Nanobody edits against a DUF5678 domain-containing protein

This site asked a binder to satisfy several kinds of chemistry at once. The target, a DUF5678 domain-containing protein from Planctomycetota, presented a helix that mixed greasy side chains with amides and positive charges, a strand with backbone groups open to hydrogen bonding, and an acidic patch nearby. The binder was a 125-residue nanobody. All structures and binding effects described here, however plausible, were computed and never measured.

Target sequence: MNMQEFLKNRQQFCPDELAKYAGKFVAWSPDGSRILASDDDEFRLDATIKASGHDPADVLVSFVPYPDEVILGGGGIVE

Starting nanobody: QVQLVESGGGSVQAGGSLRLSCAASGSGLRINLAGWFRQAPGKEREGVAALEAAGGIPYYANSVKGRFTVSLDNAKNTVYLQMNSLKPEDTALYYCAAEVLARGETPGDYELDYWGQGTQVTVSA

Computed backbone of the complex, before any changes:
Amino acid sequence: MNMQEFLKNRQQFCPDELAKYAGKFVAWSPDGSRILASDDDEFRLDATIKASGHDPADVLVSFVPYPDEVILGGGGIVE
Amino acid sequence: QVQLVESGGGSVQAGGSLRLSCAASGSGLRINLAGWFRQAPGKEREGVAALEAAGGIPYYANSVKGRFTVSLDNAKNTVYLQMNSLKPEDTALYYCAAEVLARGETPGDYELDYWGQGTQVTVSA
């Protein structure tokens, strides 16, 4: 999995579609072009990742923040 | 010319914590995208975490989720990697990388143009 390729493909993902996952953890396809799974619990994603035919070890996980909210405890921008 | 300077590496026992820092040198600059990478001896370099400044969205390798936290302090142009519950398999040379934009530049293209020299993290059993 190539993080640079992931990030460039992720940049192309529709922002309105991503916003639908606000407040959830999402598993990204290894190339960053699709969301494979979402869940309130980031560890439950592993079963869904496997069911989609992907190795959890090749997948990136992110937390999707609510719009205009600073993320605490899960990473993000601090001041 | 932008330089990234890592710090915070060291040796800890399993279960310990470390916080890596990566400061971007220069004035009138902002970090648009940051990444943390690691390379253990004899292994390929792998992405560990990334952070988009727009929206503050973090990304984590599945192997570090729940244990590592990436963050950005815009005022200091410094990216952090908080590493908790460290395991021996986390032992590696850790690099930061970033896309840094000058004031007035067009929005970035998500290219990680600048790389630090790396800081060693060693976790003993």

Numbering runs sequentially along each chain and follows no antibody scheme. In the starting model, the binder's CDR3 lay along the target helix at Q4, L7, K8 and Q11. From CDR2, E52 paired with target R10, and Y59 sat against target F6, R10, W28 and S62. The binder's framework met the target strand at V59 and V61 and the acidic patch at E42 and D46. Each trial edited the template, meaning the best design up to that point.

Trial 1. Variant E111W, scored against the target, showed a predicted loss in affinity. In CDR3, E111 had rested against target K8 and formed a salt bridge with it. Tryptophan offered a bulky, neutral ring in place of the carboxylate, and the variant could not be placed on the target reliably. The lost charge pair was a plausible cause, though the added bulk could also have mattered.

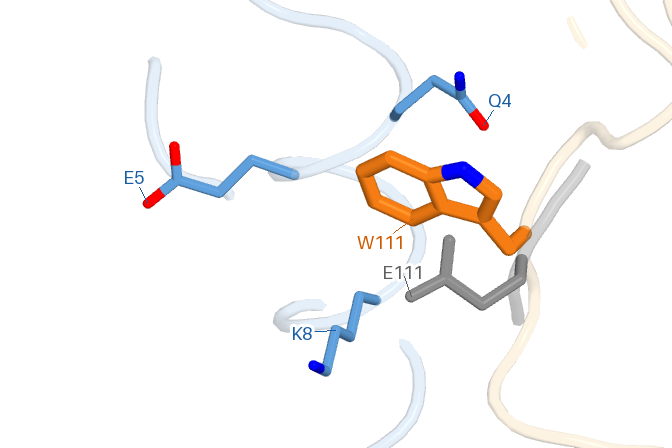
E111W beside target Q4, E5 and K8, with the old side chain in gray, the new one in orange and target residues in blue. Here and below, any dashes link polar atoms that lie close in one sampled model; the text follows the consensus of the predictions, so the two can differ.

Trial 2. Y59R+Y110R, compared with the template, produced much looser predicted binding. Y59 in CDR2 had filled the space by target F6, R10, W28 and S62, while Y110 in CDR3 had covered target L7 and Q11. No dependable binding geometry emerged with the arginines. Trading aromatic rings for positive charges near target K8 and R10 was probably unfavorable, but the effects of the two edits could not be separated.

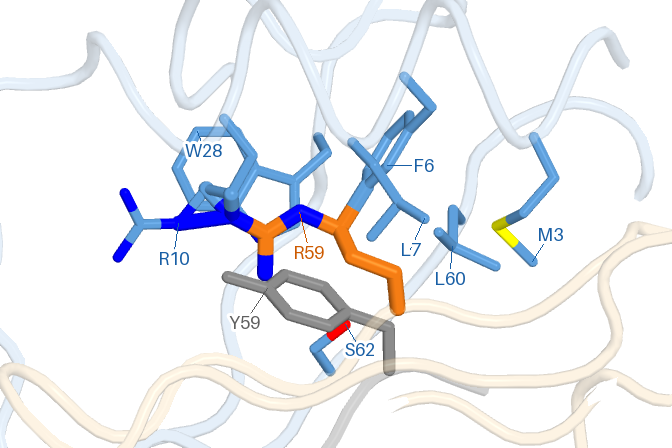
Y59R among target residues including F6, L7, R10 and W28.

Trial 3. The G55R variant's modelled engagement with the target intensified. G55 in CDR2 had made no lasting contact, and the new arginine lay close to target R10. Neighboring positive charges would ordinarily repel, so this contact did not explain the gain. Later models showed R55 hydrogen bonding to the backbone of target R10, which may have contributed. G55R was carried forward.

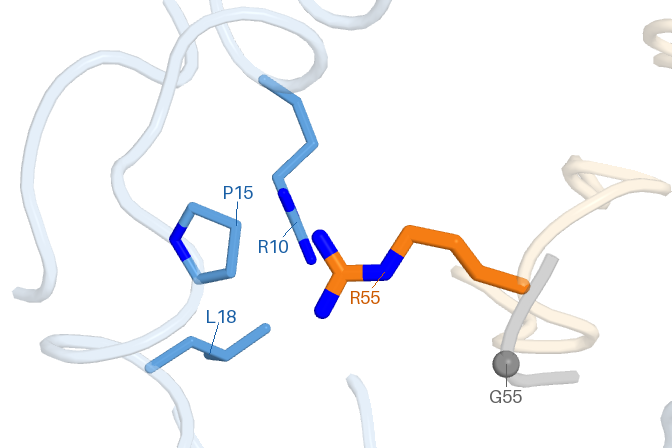
G55R with target R10, P15 and L18.

Trial 4. Introducing L33V+R103I into the binder raised its predicted affinity. In CDR1, the smaller valine kept leucine's contact with target L7, and position 103 in CDR3 had no stable target contact before or after. Binder L112 gained contact with L7, while binder A50 left L7 and binder L72 left target I77. Repacking around L7 may have helped, as may removing a positive charge, but neither edit was tested alone. Both entered the template.

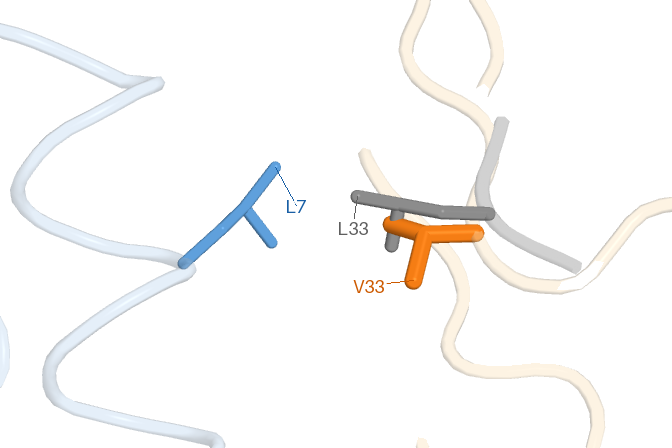
L33V beside target L7.

Trial 5. Variant L112Y showed a computed loss in affinity. L112 in CDR3 had touched target L7 and hydrogen bonded through its backbone to target Q4. Tyrosine lay against target M3 and Q4 instead, without that bond. Binder A50 and Y59 picked up contact with L7, but hydrogen bonds from binder R55, P58 and G108 to target R10, S62 and Q11, respectively, disappeared. The ring seemed to fit leucine's place poorly and shift the surrounding interface.

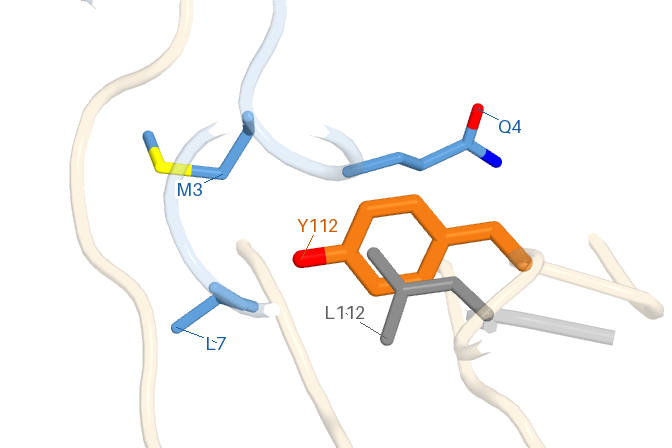
L112Y with target M3, Q4 and L7.

Trial 6. Y110D, set against the template, produced looser predicted binding. The Y110 ring had covered target L7 and Q11, with its backbone bonded to target Q4, whereas aspartate only grazed these residues. Its CDR3 neighbors also let go: G108 lost its hydrogen bond to target Q11, and D109 and E111 lost a hydrogen bond and a salt bridge, respectively, to target K8. A short, charged side chain was a poor cover for leucine, and the ring had probably steadied the loop.

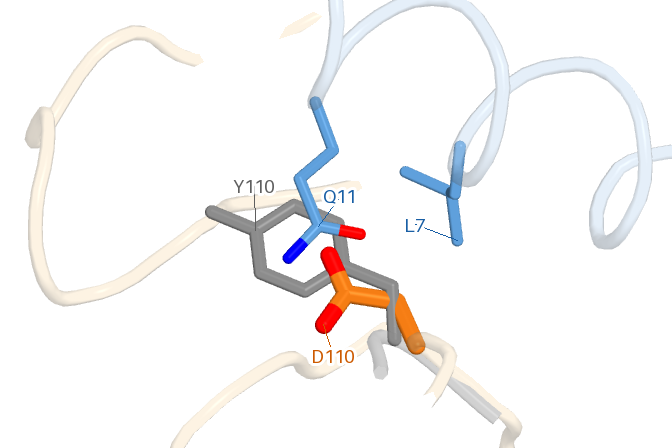
Y110D with target L7 and Q11.

Trial 7. The A102P variant's predicted engagement with the target remained about steady. Neither alanine nor proline at this CDR3 position held a contact with the target, although binder P58 newly touched target G75. The loop apparently tolerated a stiffer backbone here without benefiting from it, and the template kept A102.

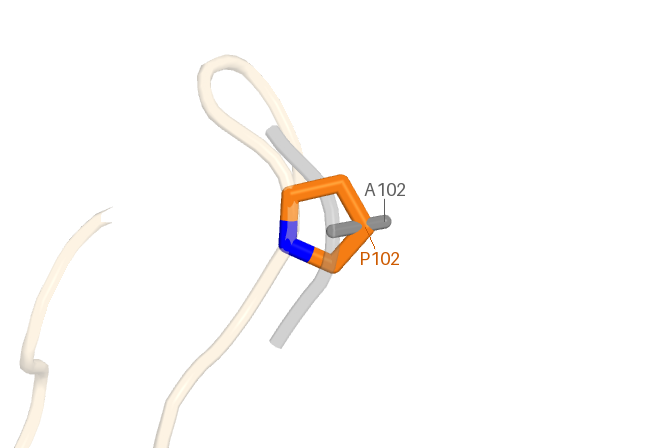
A102P, with no target residue near enough to be drawn.

Trial 8. Introducing L112A lowered predicted affinity sharply. Alanine gave up leucine's contact with target L7 and scarcely reached target Q4. Backbone hydrogen bonds from binder D109 to target K8, Y110 to target Q4 and P58 to target S62 were lost, and new packing on target V61, G75 and I77 did not compensate. Together with L112Y, this suggested that the position needed a medium-sized aliphatic side chain able to reach L7.

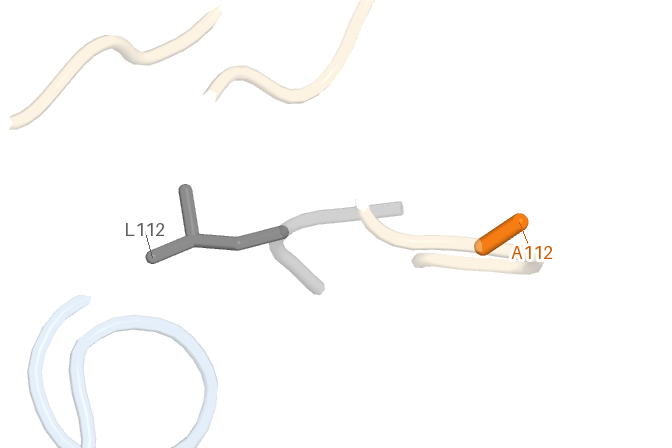
L112A, with the old binder laid onto the new pose and no target residue near enough to be drawn.

Trial 9. Variant E52Q+E111Q showed a large predicted loss in affinity. By this stage E52 in CDR2 only brushed target R10, while E111 still formed its salt bridge with target K8. The glutamines kept nearly the same shapes without the negative charges, and the model found no convincing bound arrangement. This agreed with E111W in suggesting a role for the charge at 111, although E52Q could have shared responsibility.

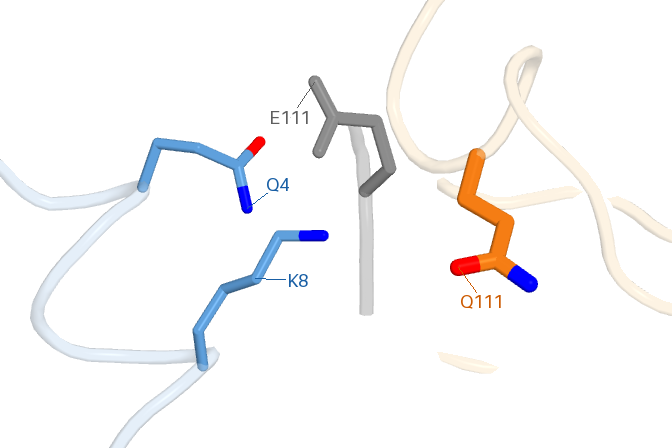
E111Q with target Q4 and K8, the variant laid onto the earlier design's pose.

Trial 10. G108V+D109R, compared with the template, produced looser modelled binding. In CDR3, G108 had made a backbone hydrogen bond to target Q11, and D109 had held target K8 by a backbone hydrogen bond and a salt bridge. Valine made no lasting contact, arginine hardly met K8, and binder Y110 lost its hold on target Q4 and L7. Valine may have disfavored a backbone shape open to glycine, or arginine may have been repelled by K8; the trial could not distinguish these.

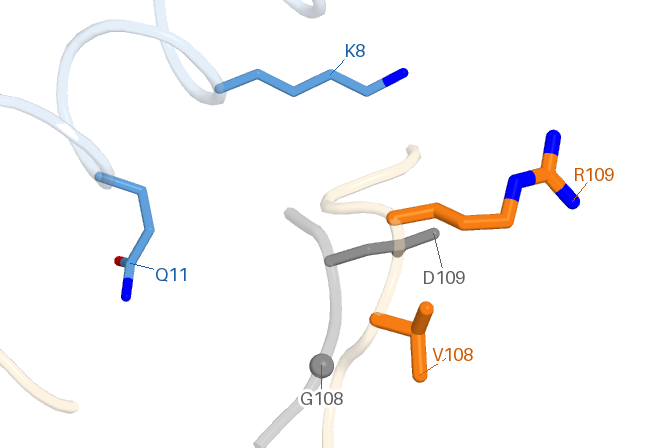
G108V+D109R with target K8 and Q11.

Trial 11. The Y59F+D109E variant's predicted engagement with the target faded. Phenylalanine kept the contacts with target F6, R10 and W28 but, lacking the hydroxyl, no longer reached target S62. Glutamate preserved the charge at 109 yet made only glancing contact with target K8. Binder G108 also lost its bond to target Q11, and E111 its salt bridge to K8. Both edits were conservative, but either could have disturbed the fit.

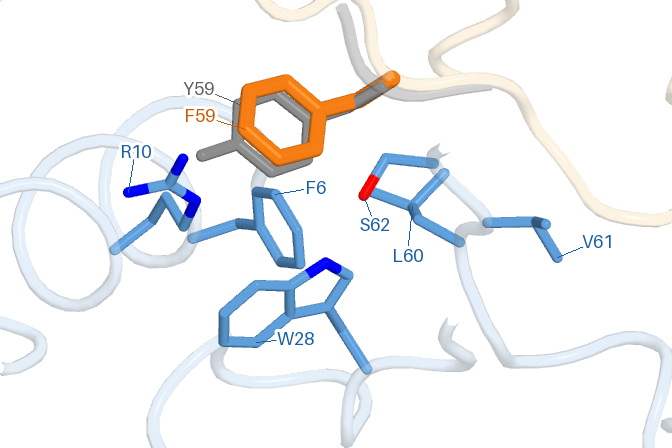
Y59F with target F6, R10, W28 and strand residues L60 to S62.

Trial 12. Introducing D109I left predicted affinity about the same. Isoleucine gave up the salt bridge to target K8 but kept the backbone hydrogen bond to it. Elsewhere, binder L72 lost its backbone pairing with target V78. The charge at 109 therefore appeared dispensable, and its removal alone was unlikely to explain trial 10. The template was unchanged.

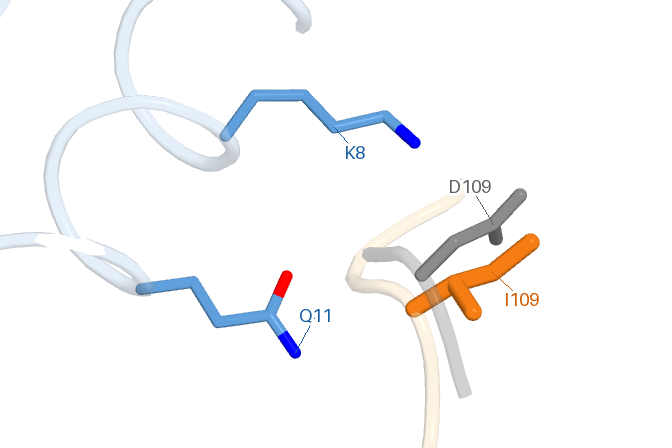
D109I with target K8 and Q11.

Trial 13. Variant Y59G showed a large computed loss in affinity. Removing the ring abolished packing on target F6 and W28 and left only faint contact with R10 and the target strand from L60 to S62. Binder I57 gained a backbone hydrogen bond to R10, while binder R55 lost its own bond to that residue. Glycine probably left empty a hydrophobic space that such rearrangements could not fill.

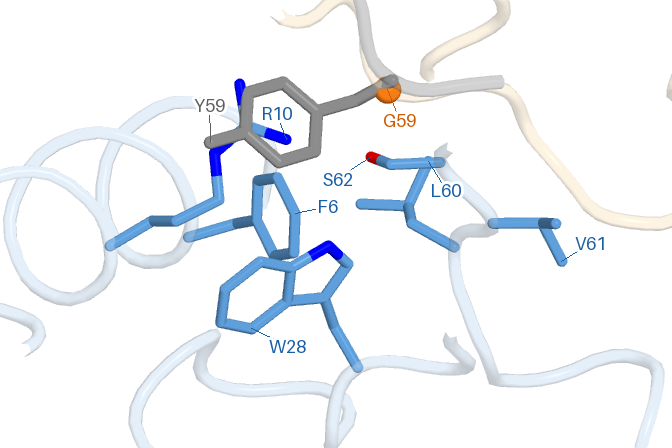
Y59G with target F6, R10, W28 and strand residues L60 to S62.

Trial 14. Y59W, set against the template, produced much looser predicted binding. Tryptophan still lay against target F6, R10 and W28, but contact with target S62 was gone, and binder A50 came away from target M3. These modest changes did not fully explain so large a drop. The wider ring may have fitted poorly in a space suited to tyrosine's shape and hydroxyl.

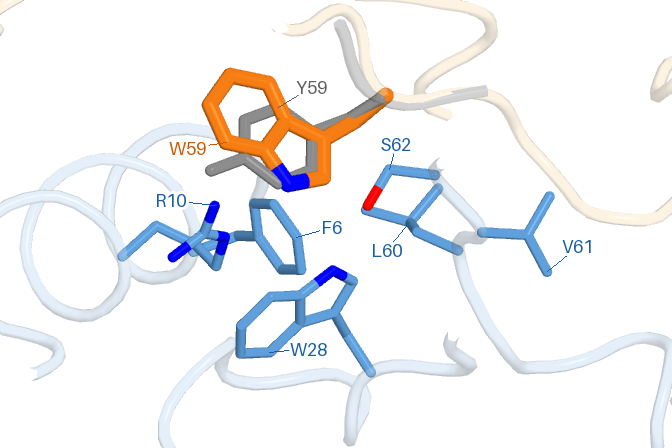
Y59W with target F6, R10, W28 and strand residues L60 to S62.

Trial 15. The D109P variant's modelled engagement with the target held roughly steady. Proline lost both the salt bridge and the backbone hydrogen bond to target K8, and only skimmed K8 and Q11. Binder Y110 gained a backbone hydrogen bond to target Q11 and binder Y59 reached target L7, which may have offset those losses. The edit was not retained.

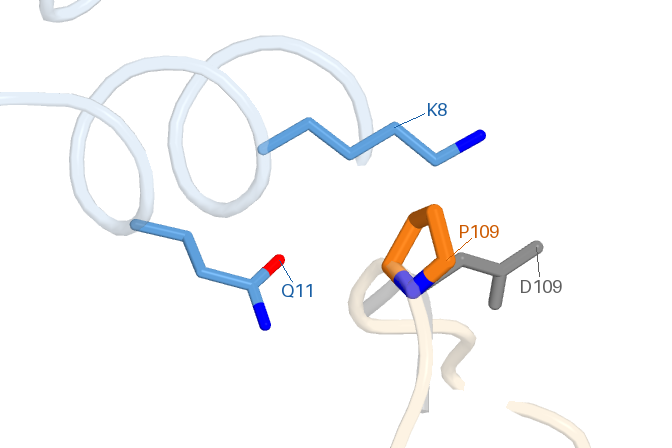
D109P with target K8 and Q11.

Trial 16. Introducing P58A raised the binder's predicted affinity. This CDR2 residue hydrogen bonded through its backbone to target S62 both before and after, and the only change in contacts was the loss of binder L72's pairing with target V78. The contacts thus did not explain the gain. Removing proline's constraint may have let the backbone beside Y59 settle more comfortably. P58A joined the template.

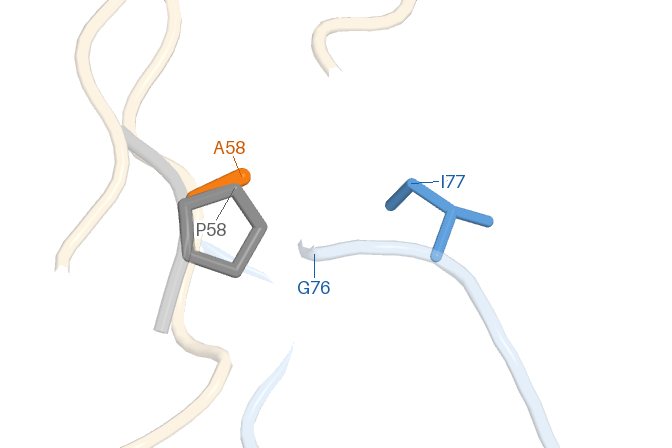
P58A with target G76 and I77.

Trial 17. Variant D109P, now on the template carrying A58, showed essentially no change in predicted affinity. Proline again exchanged aspartate's bonds to target K8 for light contact with K8 and Q11. Binder Y110 again gained a backbone hydrogen bond to Q11, while binder A58 lost its bond to target S62. The repeat supported the view that position 109 was fairly tolerant, and D109 stayed.

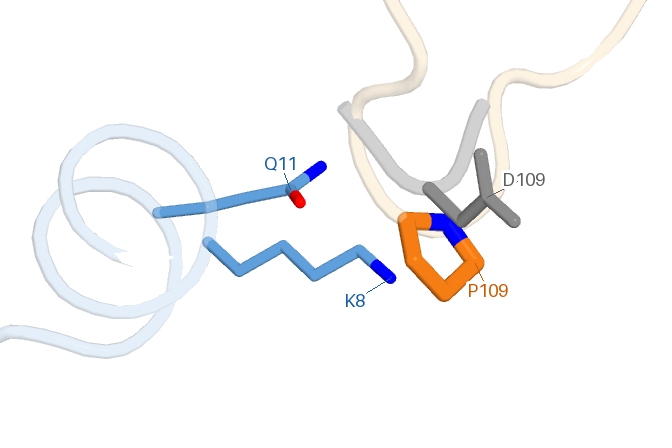
D109P in the A58 template, with target K8 and Q11.

The best design overall came from trial 16 and carried L33V+G55R+P58A+R103I. It was predicted to bind far better than the starting nanobody, with a confidently modelled interface.

Final nanobody: QVQLVESGGGSVQAGGSLRLSCAASGSGLRINVAGWFRQAPGKEREGVAALEAARGIAYYANSVKGRFTVSLDNAKNTVYLQMNSLKPEDTALYYCAAEVLAIGETPGDYELDYWGQGTQVTVSA

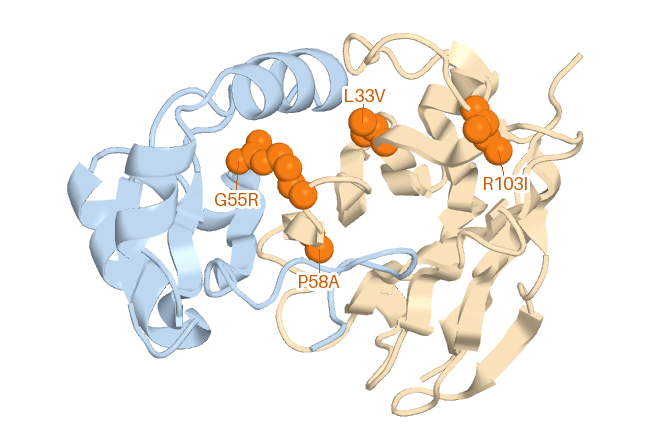
The whole final complex, with the target in pale blue, the binder in pale orange and side chains that differ from the start as orange spheres.

The predictions favored a binder that covered the helix's hydrophobic face with closely fitting side chains. They preferred tyrosine at binder position 59, against target F6, R10, W28 and S62, and tyrosine at 110, over target L7 and Q11. Leucine suited 112, reaching target L7 while its backbone bonded to Q4, and glutamate suited 111, opposite target K8. Binder N62 and K65 held the target's acidic patch, and Y60 and N62 paired with its strand, though edits never tested these framework positions.

The predicted gains came around this core, from arginine at 55, alanine at 58, and valine at 33 together with isoleucine at 103. Position 102 accepted proline and 109 accepted isoleucine or proline, without benefit. The predictions argued against shrinking or enlarging Y59 or L112, replacing the interface tyrosines with charged residues, and giving up the acid at 111. Glycine remained the safer choice at 108, although its replacement was tried only alongside another edit.